Interviewer: We start with a minibinder against a bacterial NUDIX hydrolase.

Target: MLRIGETIRKDIKYLYRPGIYGLILVGKQILLTEQNGKEIQLPGGGIDKGEHYLRALIREVAEETGWKIKPERRVGFFHRYVYMPEYRKWAHKVSHIHFCRGIYPTSLPTEKGHNPILEIPERAAKLVESPGDKFFINQFFKLRSLL

Starting design: NDEELFYKFFDAGVDAESYEDYLELLKDFAKKFEDSDDVDKHIFDDGDDGDLMVVFFFNFALNL

This is the structural model for those sequences.
Amino acid sequence: MLRIGETIRKDIKYLYRPGIYGLILVGKQILLTEQNGKEIQLPGGGIDKGEHYLRALIREVAEETGWKIKPERRVGFFHRYVYMPEYRKWAHKVSHIHFCRGIYPTSLPTEKGHNPILEIPERAAKLVESPGDKFFINQFFKLRSLL
Amino acid sequence: NDEELFYKFFDAGVDAESYEDYLELLKDFAKKFEDSDDVDKHIFDDGDDGDLMVVFFFNFALNL
């Protein structure tokens, strides 16, 4: 099975890093988060030991956007092999994508440097940095336009 | 059915504790659904040699 990111290196010990991210629909728009005025991405994050992934998803979305959500369906996953400069470690990152509906904003984001963004899917796909996030937004829009 | 099985693999991946454990899950998943129409498997070559992204999209997940 092929992996994504950088070329797999057999001499490297990879850390497994599962994450959960929301493909979040608010009306006809996708809820995103902007970190430090630069990086735009699907809201979500790593799954803490002992934390159910749906609880982690709801918590991360609230922290990064201030929105209450209803998780609805598992969508898929993508994986990459990446070097994390801030931790000086190699990781096998697996982003699990879960479809959600946004209910309402309950607060300002509590995660430092994060701001919510709402955009129609076409523009949201152009804004997000990750190729995996782009793929899932585009695929979601394609399927919905056909239904 | 296939939908329930896909969700089981999703959940097992979330709960996997190591790289080696995850690779066993991924191998079983890929083998089981190698030719499935219900899973959109896509391989991106996002850069120079070897920058690959592998995506598994569950086609039945969105209003199916």
């Amino acid at each position: 099975m092929l992996r994504i990111g950088e070329t797999i290196r057999k001499d490297i010990k990879y850390l497994y890093r599962p994450g959960i991210y929301g493909l979040i629909l608010v009306g006809k728009q996708i809820l995103l988060t902007e970190q430090n005025g630069k990086e735009i991405q699907l809201p979500g994050g790593g799954i803490d030991k002992g934390e159910h992934y749906l609880r982690a998803l709801i918590r991360e979305v609230a922290e990064e956007t201030g929105w209450k959500i209803k998780p609805e369906r598992r969508v898929g996953f993508f994986h990459r092999y990446v070097y994390m400069p801030e931790y000086r470690k190699w990781a096998h990152k697996v982003s699990h994508i879960h479809f959600c509906r946004g209910i309402y904003p309950t607060s300002l984001p509590t995660e430092k440097g994060h701001n919510p963004i709402l955009e129609i899917p076409e523009r949201a796909a152009k804004l997000v940095e990750s190729p995996g996030d782009k793929f899932f937004i585009n695929q979601f829009f394609k399927l919905r336009s056909l239904l | 059915n296939d939908e329930e099985l896909f969700y089981k693999f999703f959940d097992a991946g979330v709960d996997a504790e190591s790289y080696e454990d995850y690779l066993e899950l991924l191998k079983d998943f890929a083998k089981k659904f190698e030719d499935s129409d219900d899973v959109d498997k896509h391989i991106f070559d996002d850069g120079d040699d070897g920058d690959l992204m592998v995506v598994f999209f569950f086609n039945f997940a969105l209003n199916l």

How does it sit?

Designer: The binder's second strand pairs with a target strand through backbone hydrogen bonds to Val75, Phe77 and His79. Its Met53, Val55 and Phe57 cover a hydrophobic patch that includes target Phe78, Phe135 and Phe136. Its first helix sets Phe10 among target Ile20, Tyr53, His96 and Ile97, while its second reaches target Tyr16 and Phe77. These structures, and every change in binding we discuss, are computed predictions rather than observations.

Interviewer: The first round tries F29Y, N59D and N63S. What happens?

Designer: The set is predicted to be harmful. In the second helix, Phe29 rests against target Phe77, whereas the more polar tyrosine finds no lasting partner. The two third-helix positions make only glancing contact, so the lost aromatic pairing is a plausible cause.

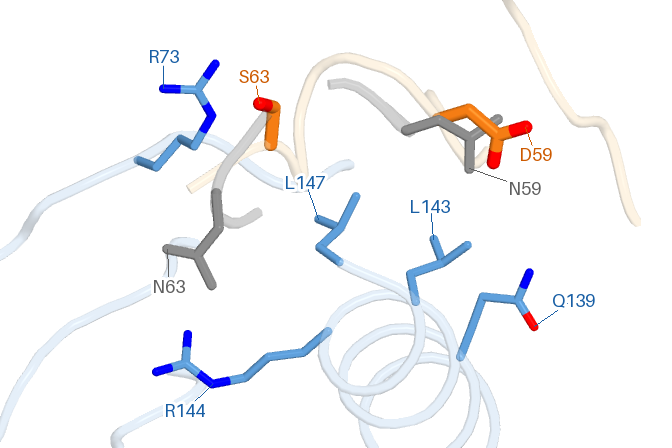
N63S and N59D near target Arg73 and Leu143, with old side chains gray, new ones orange and target residues blue. Throughout, dashed lines are the polar contacts of just the one model drawn; a bond that most other predictions lack is treated as absent in the text.

Interviewer: What about G13R, Y19D and F57Y?

Designer: They are predicted to be very harmful, leaving no reliable placement. Gly13 lies close enough to hydrogen-bond to target Tyr16, so arginine may crowd it. Aspartate removes Tyr19's ring from beside target Tyr81, and F57Y brings a hydroxyl to a hydrophobic patch. Any could contribute.

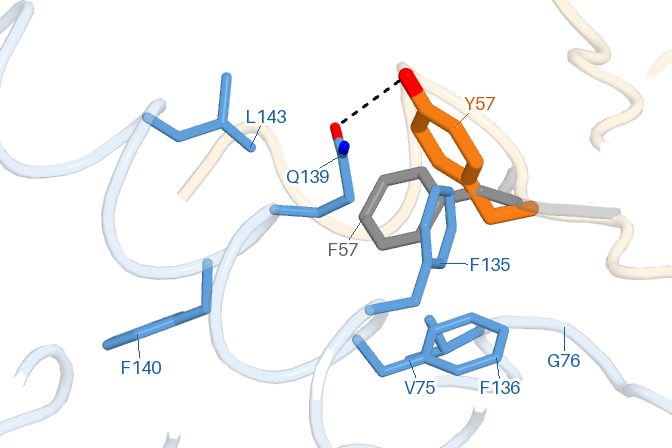
F57Y with target Val75, Phe135 and Phe136.

Interviewer: And L23M, I43P and M53K?

Designer: Again the prediction is severely harmful, with no dependable pose. Leu23 and Ile43 have no lasting target contact, but proline could disrupt the binder's first strand. Lysine also puts a charge where Met53 meets nonpolar target Phe78 and Pro131.

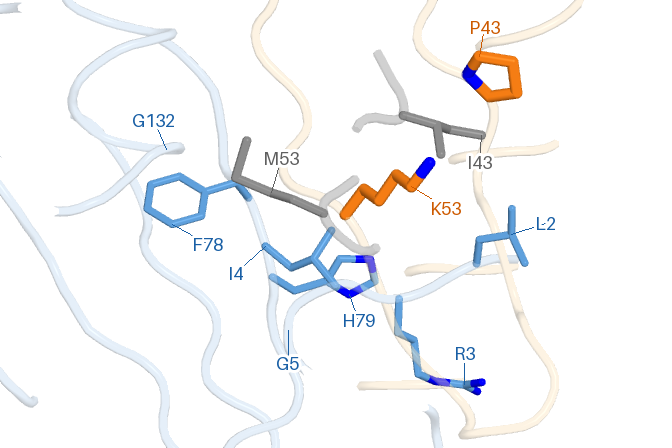
M53K and I43P with target Ile4, Phe78 and Gly132.

Interviewer: How do Y7D, D40E and L64V fare?

Designer: This trio is predicted to be helpful and becomes the best design so far. In the first helix, Tyr7 only leans on target Arg74, while aspartate adds a salt bridge. Glu40 keeps the hydrogen bond to target Gln139, and terminal Val64 reaches target Phe99, which leucine does not. Both the charge pair and the nonpolar contact may help.

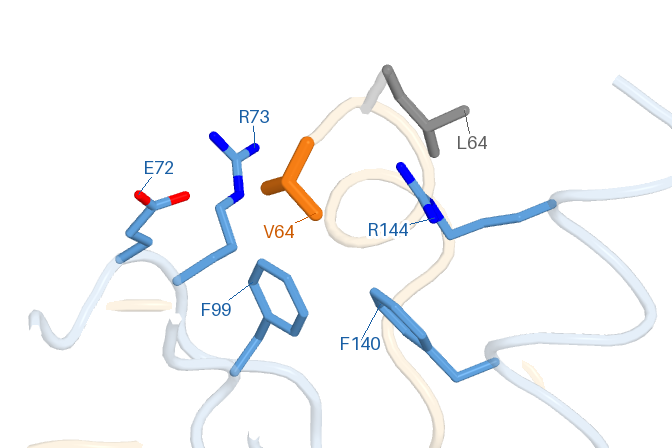
L64V with target Phe99, Phe140 and Arg144.

Interviewer: With those carried forward, what do Y19P, L26A and F57L do?

Designer: Their predicted effect is harmful. The binder shifts, and in its second helix Pro19 trades target Tyr81 for Tyr16, while Ala26 loses target Ile4 and Phe77. Leu57 only grazes target Val75, and Met53 loses much of its patch. The combination seems to loosen the hydrophobic fit.

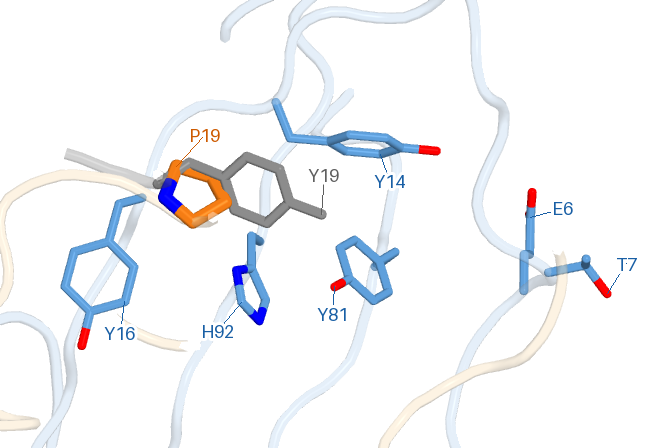
Y19P with target Tyr14, Tyr16, Tyr81 and His92.

Interviewer: Next come L26K, F29Q and D46E.

Designer: These are predicted to be strongly harmful, and the complex becomes uncertain. Leu26 and Phe29 both cover target Phe77, a ring that charged or polar replacements probably suit poorly. D46E lengthens a loop residue beside target Pro131, with unclear effect.

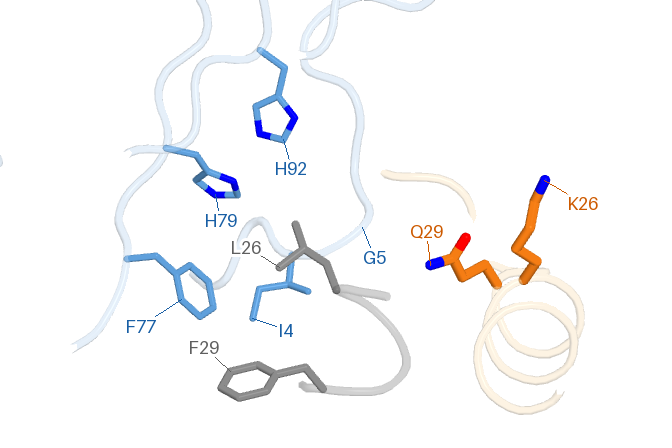
L26K and F29Q with target Ile4, Phe77 and His79.

Interviewer: What follows from F29M, K41E and I43V?

Designer: A very harmful change is predicted. Met29 fails to hold target Phe77. In the first strand, Glu41 gains a hydrogen bond to target Met1's backbone, while Val43 gives up contact with that residue. The binder moves, and its first helix loses contacts with target Arg73, Arg74 and Ile20, which may outweigh the gains.

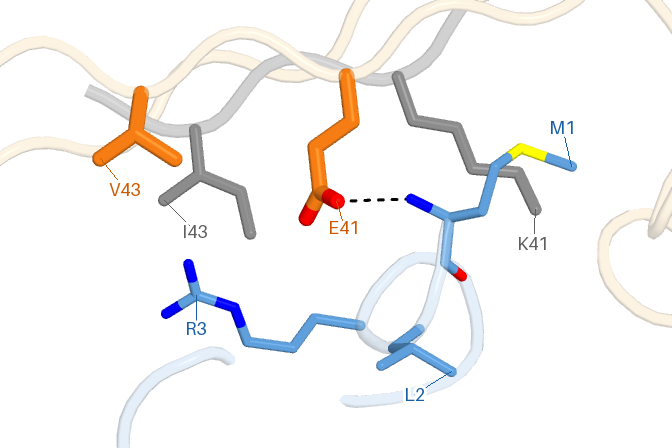
K41E and I43V with target Met1, Leu2 and Arg3.

Interviewer: How about F6L, L23D and K41F?

Designer: The prediction is sharply harmful, with no trustworthy arrangement. Leucine offers less surface where Phe6, in the first helix, meets target Val75. Leu23 and Lys41 only skim the target, so their contacts explain little, though aspartate may destabilize the second helix.

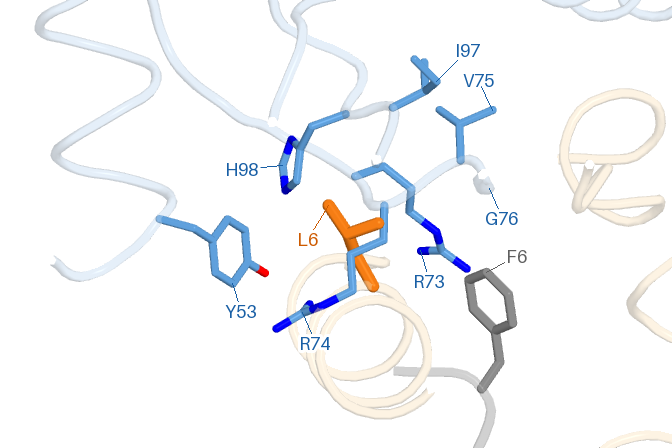
F6L with target Arg74, Val75 and Gly76.

Interviewer: And G13T, E40A and F56Y?

Designer: Together they are predicted to be harmful. Thr13 adds a hydrogen bond to target His96, but Ala40 cannot bond to target Gln139. Tyr56 keeps its pairing with target Phe77 while losing Leu2 and Ile4. Val54's backbone bond to target His79 also goes, suggesting a frayed strand pairing.

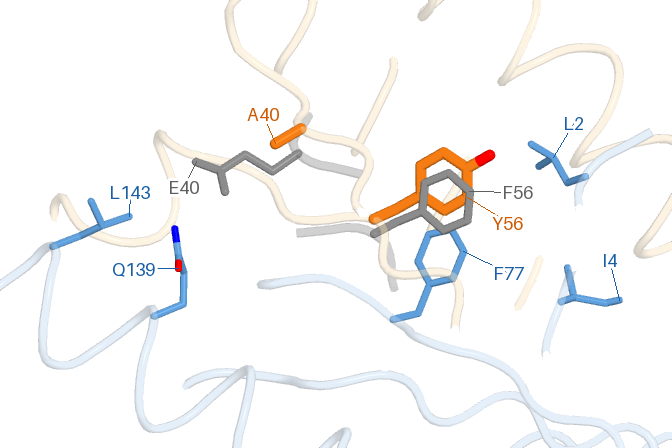
F56Y and E40A with target Ile4, Phe77 and Gln139.

Interviewer: What do you expect from E3Y, S18G and V54F?

Designer: They are predicted to be harmless, about level with the best design so far, and are not kept. Tyr3 loses glutamate's salt bridge to target Arg73, but Asp7 picks one up. Loop position 18 still brushes target Tyr16. Phe54 preserves the strand pairing and reaches target Leu2 and Tyr81, so there appears to be room for a ring.

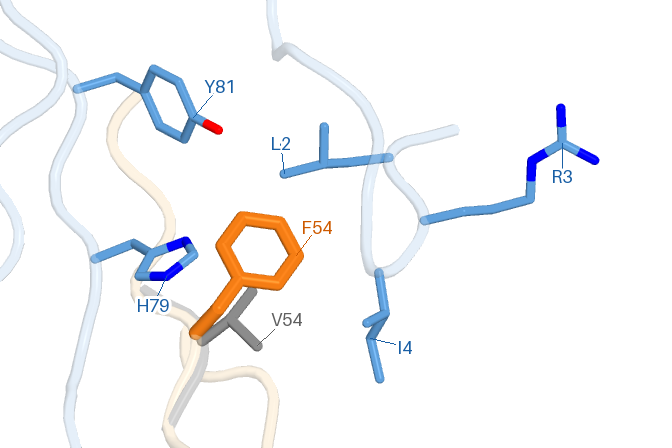
V54F with target Leu2, His79 and Tyr81.

Interviewer: What happens with F10N, S18D and A30D?

Designer: The predicted result is highly harmful, and no convincing pose emerges. Small, polar asparagine probably cannot fill Phe10's pocket around target Ile20 and Ile97. A30D also places a charge where the second helix touches target Ile4. Ser18 has little contact to lose.

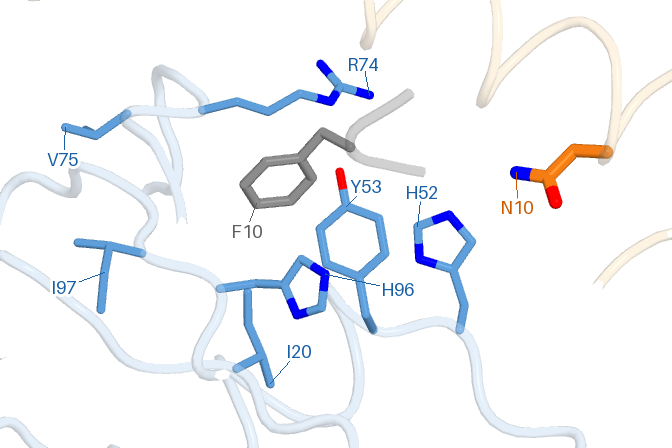
F10N with target Ile20, Tyr53, His96 and Ile97.

Interviewer: And F10M, M53N and F60L?

Designer: These too are predicted to be very harmful. Of Phe10's partners, methionine retains only target Arg74 and His96. Asn53 merely brushes target Phe78 and loses Pro131 and Gly132, while third-helix position 60 grazes target Arg73 either way. Two hydrophobic anchors seem to weaken at once.

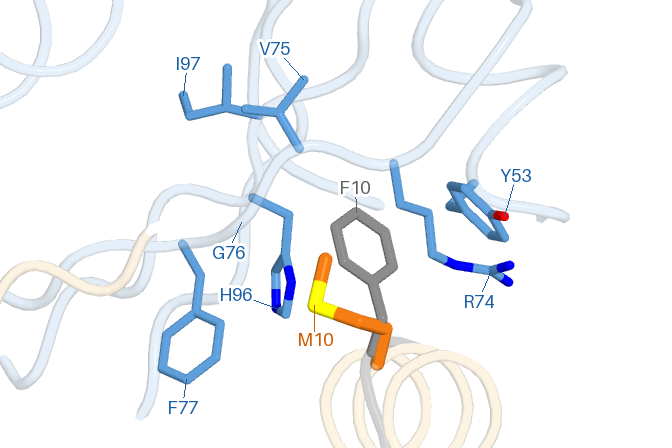
F10M with target Tyr53, Arg74, His96 and Ile97.

Interviewer: Next are A16E, A30P and A61S.

Designer: Their effect is predicted to be markedly harmful. Loop residue 16 loses target Tyr16, and third-helix residue 61 loses target Val75. Pro30, which may distort the second helix, meets target Phe77 and His96 instead of Ile4. The binder settles differently, without the salt bridges from its Glu3 and Asp7.

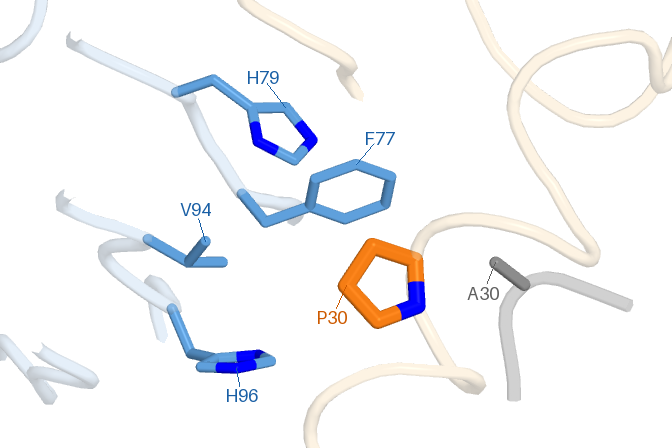
A30P with target Phe77, His79 and His96.

Interviewer: What about E3D, A16G and L52A?

Designer: Although each only trims a side chain, the set is predicted to be very harmful, with no credible placement. Aspartate may fall short of target Arg73, glycine removes the methyl against target Tyr16, and Leu52 has only light loop contacts. These small losses don't fully explain the result.

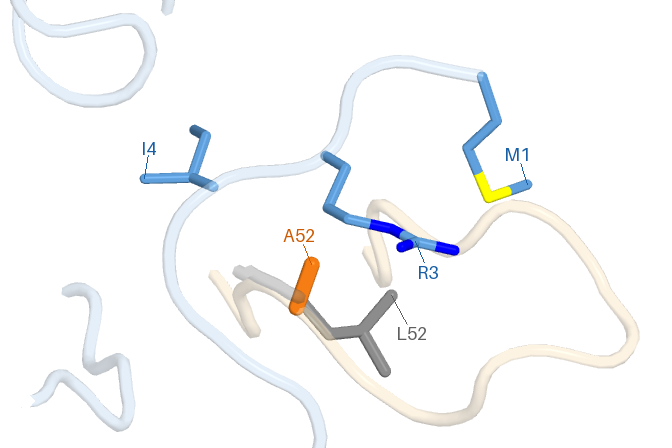
L52A with target Met1, Arg3 and Ile4.

Interviewer: How do E40Q, I43M and F57M compare?

Designer: The prediction is harmless, with no real gain, so they are dropped. Gln40 loses the hydrogen bond to target Gln139, and Met43 only skims target Met1. Met57 retains phenylalanine's partners and adds target Phe140, suggesting this patch accepts a flexible nonpolar chain.

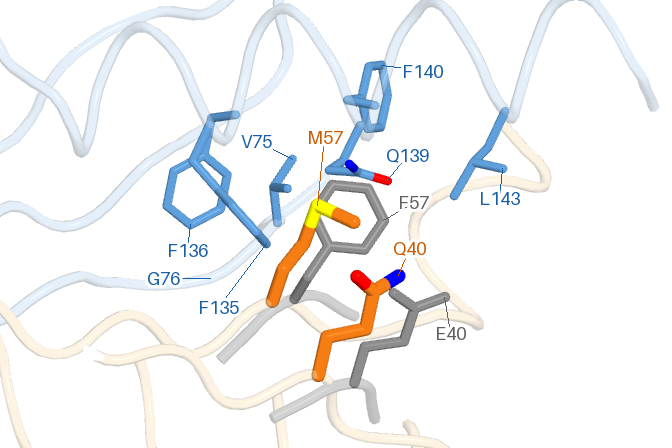
F57M and E40Q with target Phe135, Phe136, Gln139 and Phe140.

Interviewer: And F10W, G13S and L26A?

Designer: They are predicted to be neutral and are not carried forward. Trp10 keeps the whole pocket and adds target His98, while Ser13 hydrogen-bonds to target Tyr16 and His96. Ala26 loses target Phe77, but binder Phe9 and Phe58 now touch it. Asp11's bond to target Tyr53 disappears. Gains and losses seem to balance.

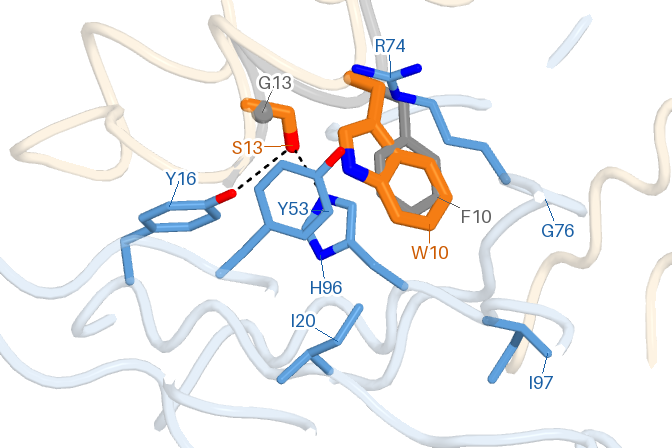
F10W and G13S with target Tyr16, Tyr53 and His96.

Interviewer: What do Y19P, F57L and F58Y give?

Designer: This combination is predicted to be helpful, and it becomes the best design so far. Pro19 sits against target Tyr16, giving up tyrosine's partners. Leu57 keeps target Val75 and Phe136, and Tyr58 keeps the backbone pairing. Binder Val14 and Ala16 gain backbone hydrogen bonds to target His96 and Tyr16, and Asp7 now bridges to Arg73 too.

Y19P and F57L are predicted to be harmful alongside L26A, so context matters. Keeping Leu26, adding Tyr58 or both could make the difference.

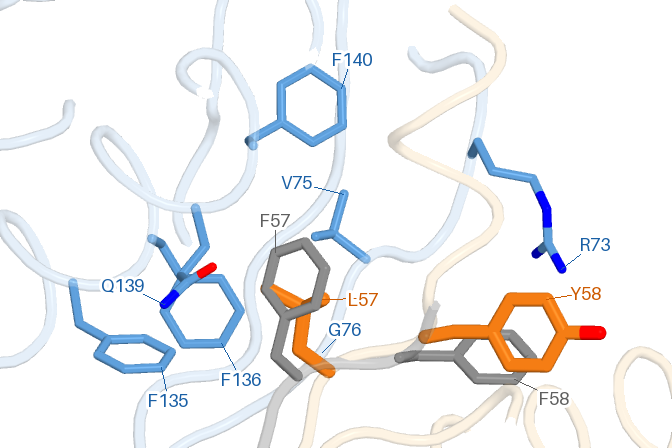
F57L and F58Y with target Arg73, Val75 and Phe136.

Interviewer: On that background, what about K27E, D49A and V55I?

Designer: Here the prediction is harmful. K27E reverses a second-helix charge and loses the salt bridge to target Glu6. Ala49 gives up the loop aspartate's salt bridge to target Arg3 and its hydrogen bonds to Ile8, Arg9 and Tyr14. Ile55, though larger than valine, loses target Phe78 and Phe135. Each loss could matter.

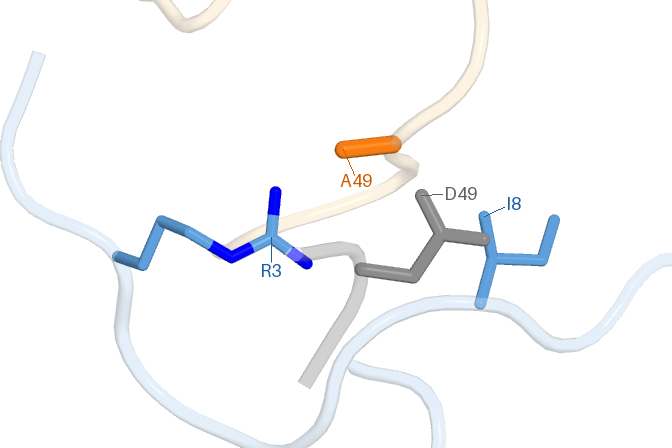
D49A with target Arg3 and Ile8.

Interviewer: And F44N, M53W and F56L?

Designer: They are predicted to be seriously harmful. In the first strand, Asn44 loses phenylalanine's contact with target Phe135. Trp53 retains target Pro131 but leaves Phe78, Arg80 and Gly132, perhaps because its rigid ring fits poorly. Leu56 preserves the contacts with target Phe77, making it a less obvious culprit.

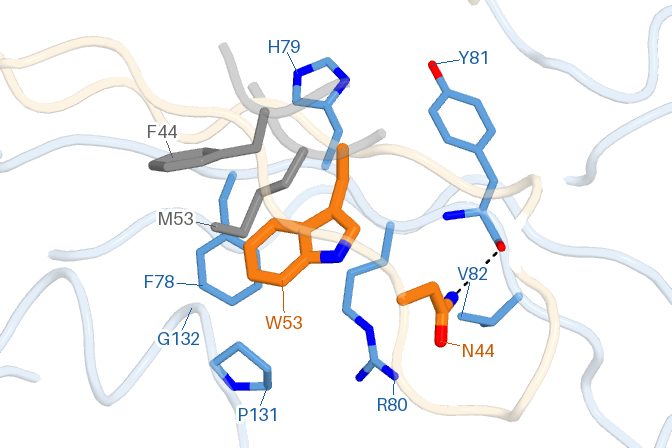
M53W and F44N with target Phe78, Arg80 and Pro131.

Interviewer: Which design comes out best overall?

Designer: The one carrying Y7D, D40E, L64V, Y19P, F57L and F58Y. It is predicted to bind far better than the start, with a confidently modelled interface.

Final design: NDEELFDKFFDAGVDAESPEDYLELLKDFAKKFEDSDDVEKHIFDDGDDGDLMVVFLYNFALNV

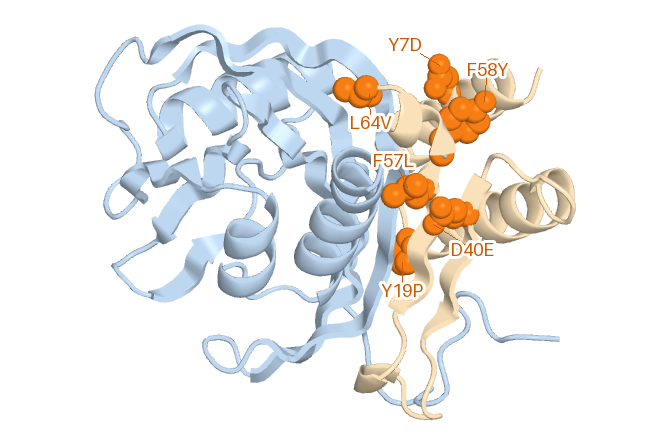
The whole final complex, with the target pale blue, the binder pale orange and side chains that differ from the start as orange spheres.

Interviewer: So what does this target want from a binder?

Designer: The predictions favor a strand paired with target Val75, Phe77 and His79, flanked by well-fitted nonpolar side chains. On the binder, that means methionine at 53, valine at 55, and leucine, methionine or phenylalanine at 57, depending on context. They favor a large aromatic at 10 for the pocket by target Tyr53 and Ile97, and phenylalanines at 29 and 44 against target Phe77 and Phe135.

Around that core, they favor complementary charges: aspartates at binder positions 7 and 11 facing target Arg74, aspartate at 49 facing Arg3, and lysine at 27 facing Glu6.

They disfavor charged or polar replacements at the hydrophobic anchors, and prolines at binder positions 30 and 43, although one is accommodated at 19. Because the mutations come in groups, these preferences are inferences from combinations, and no single change is proven responsible.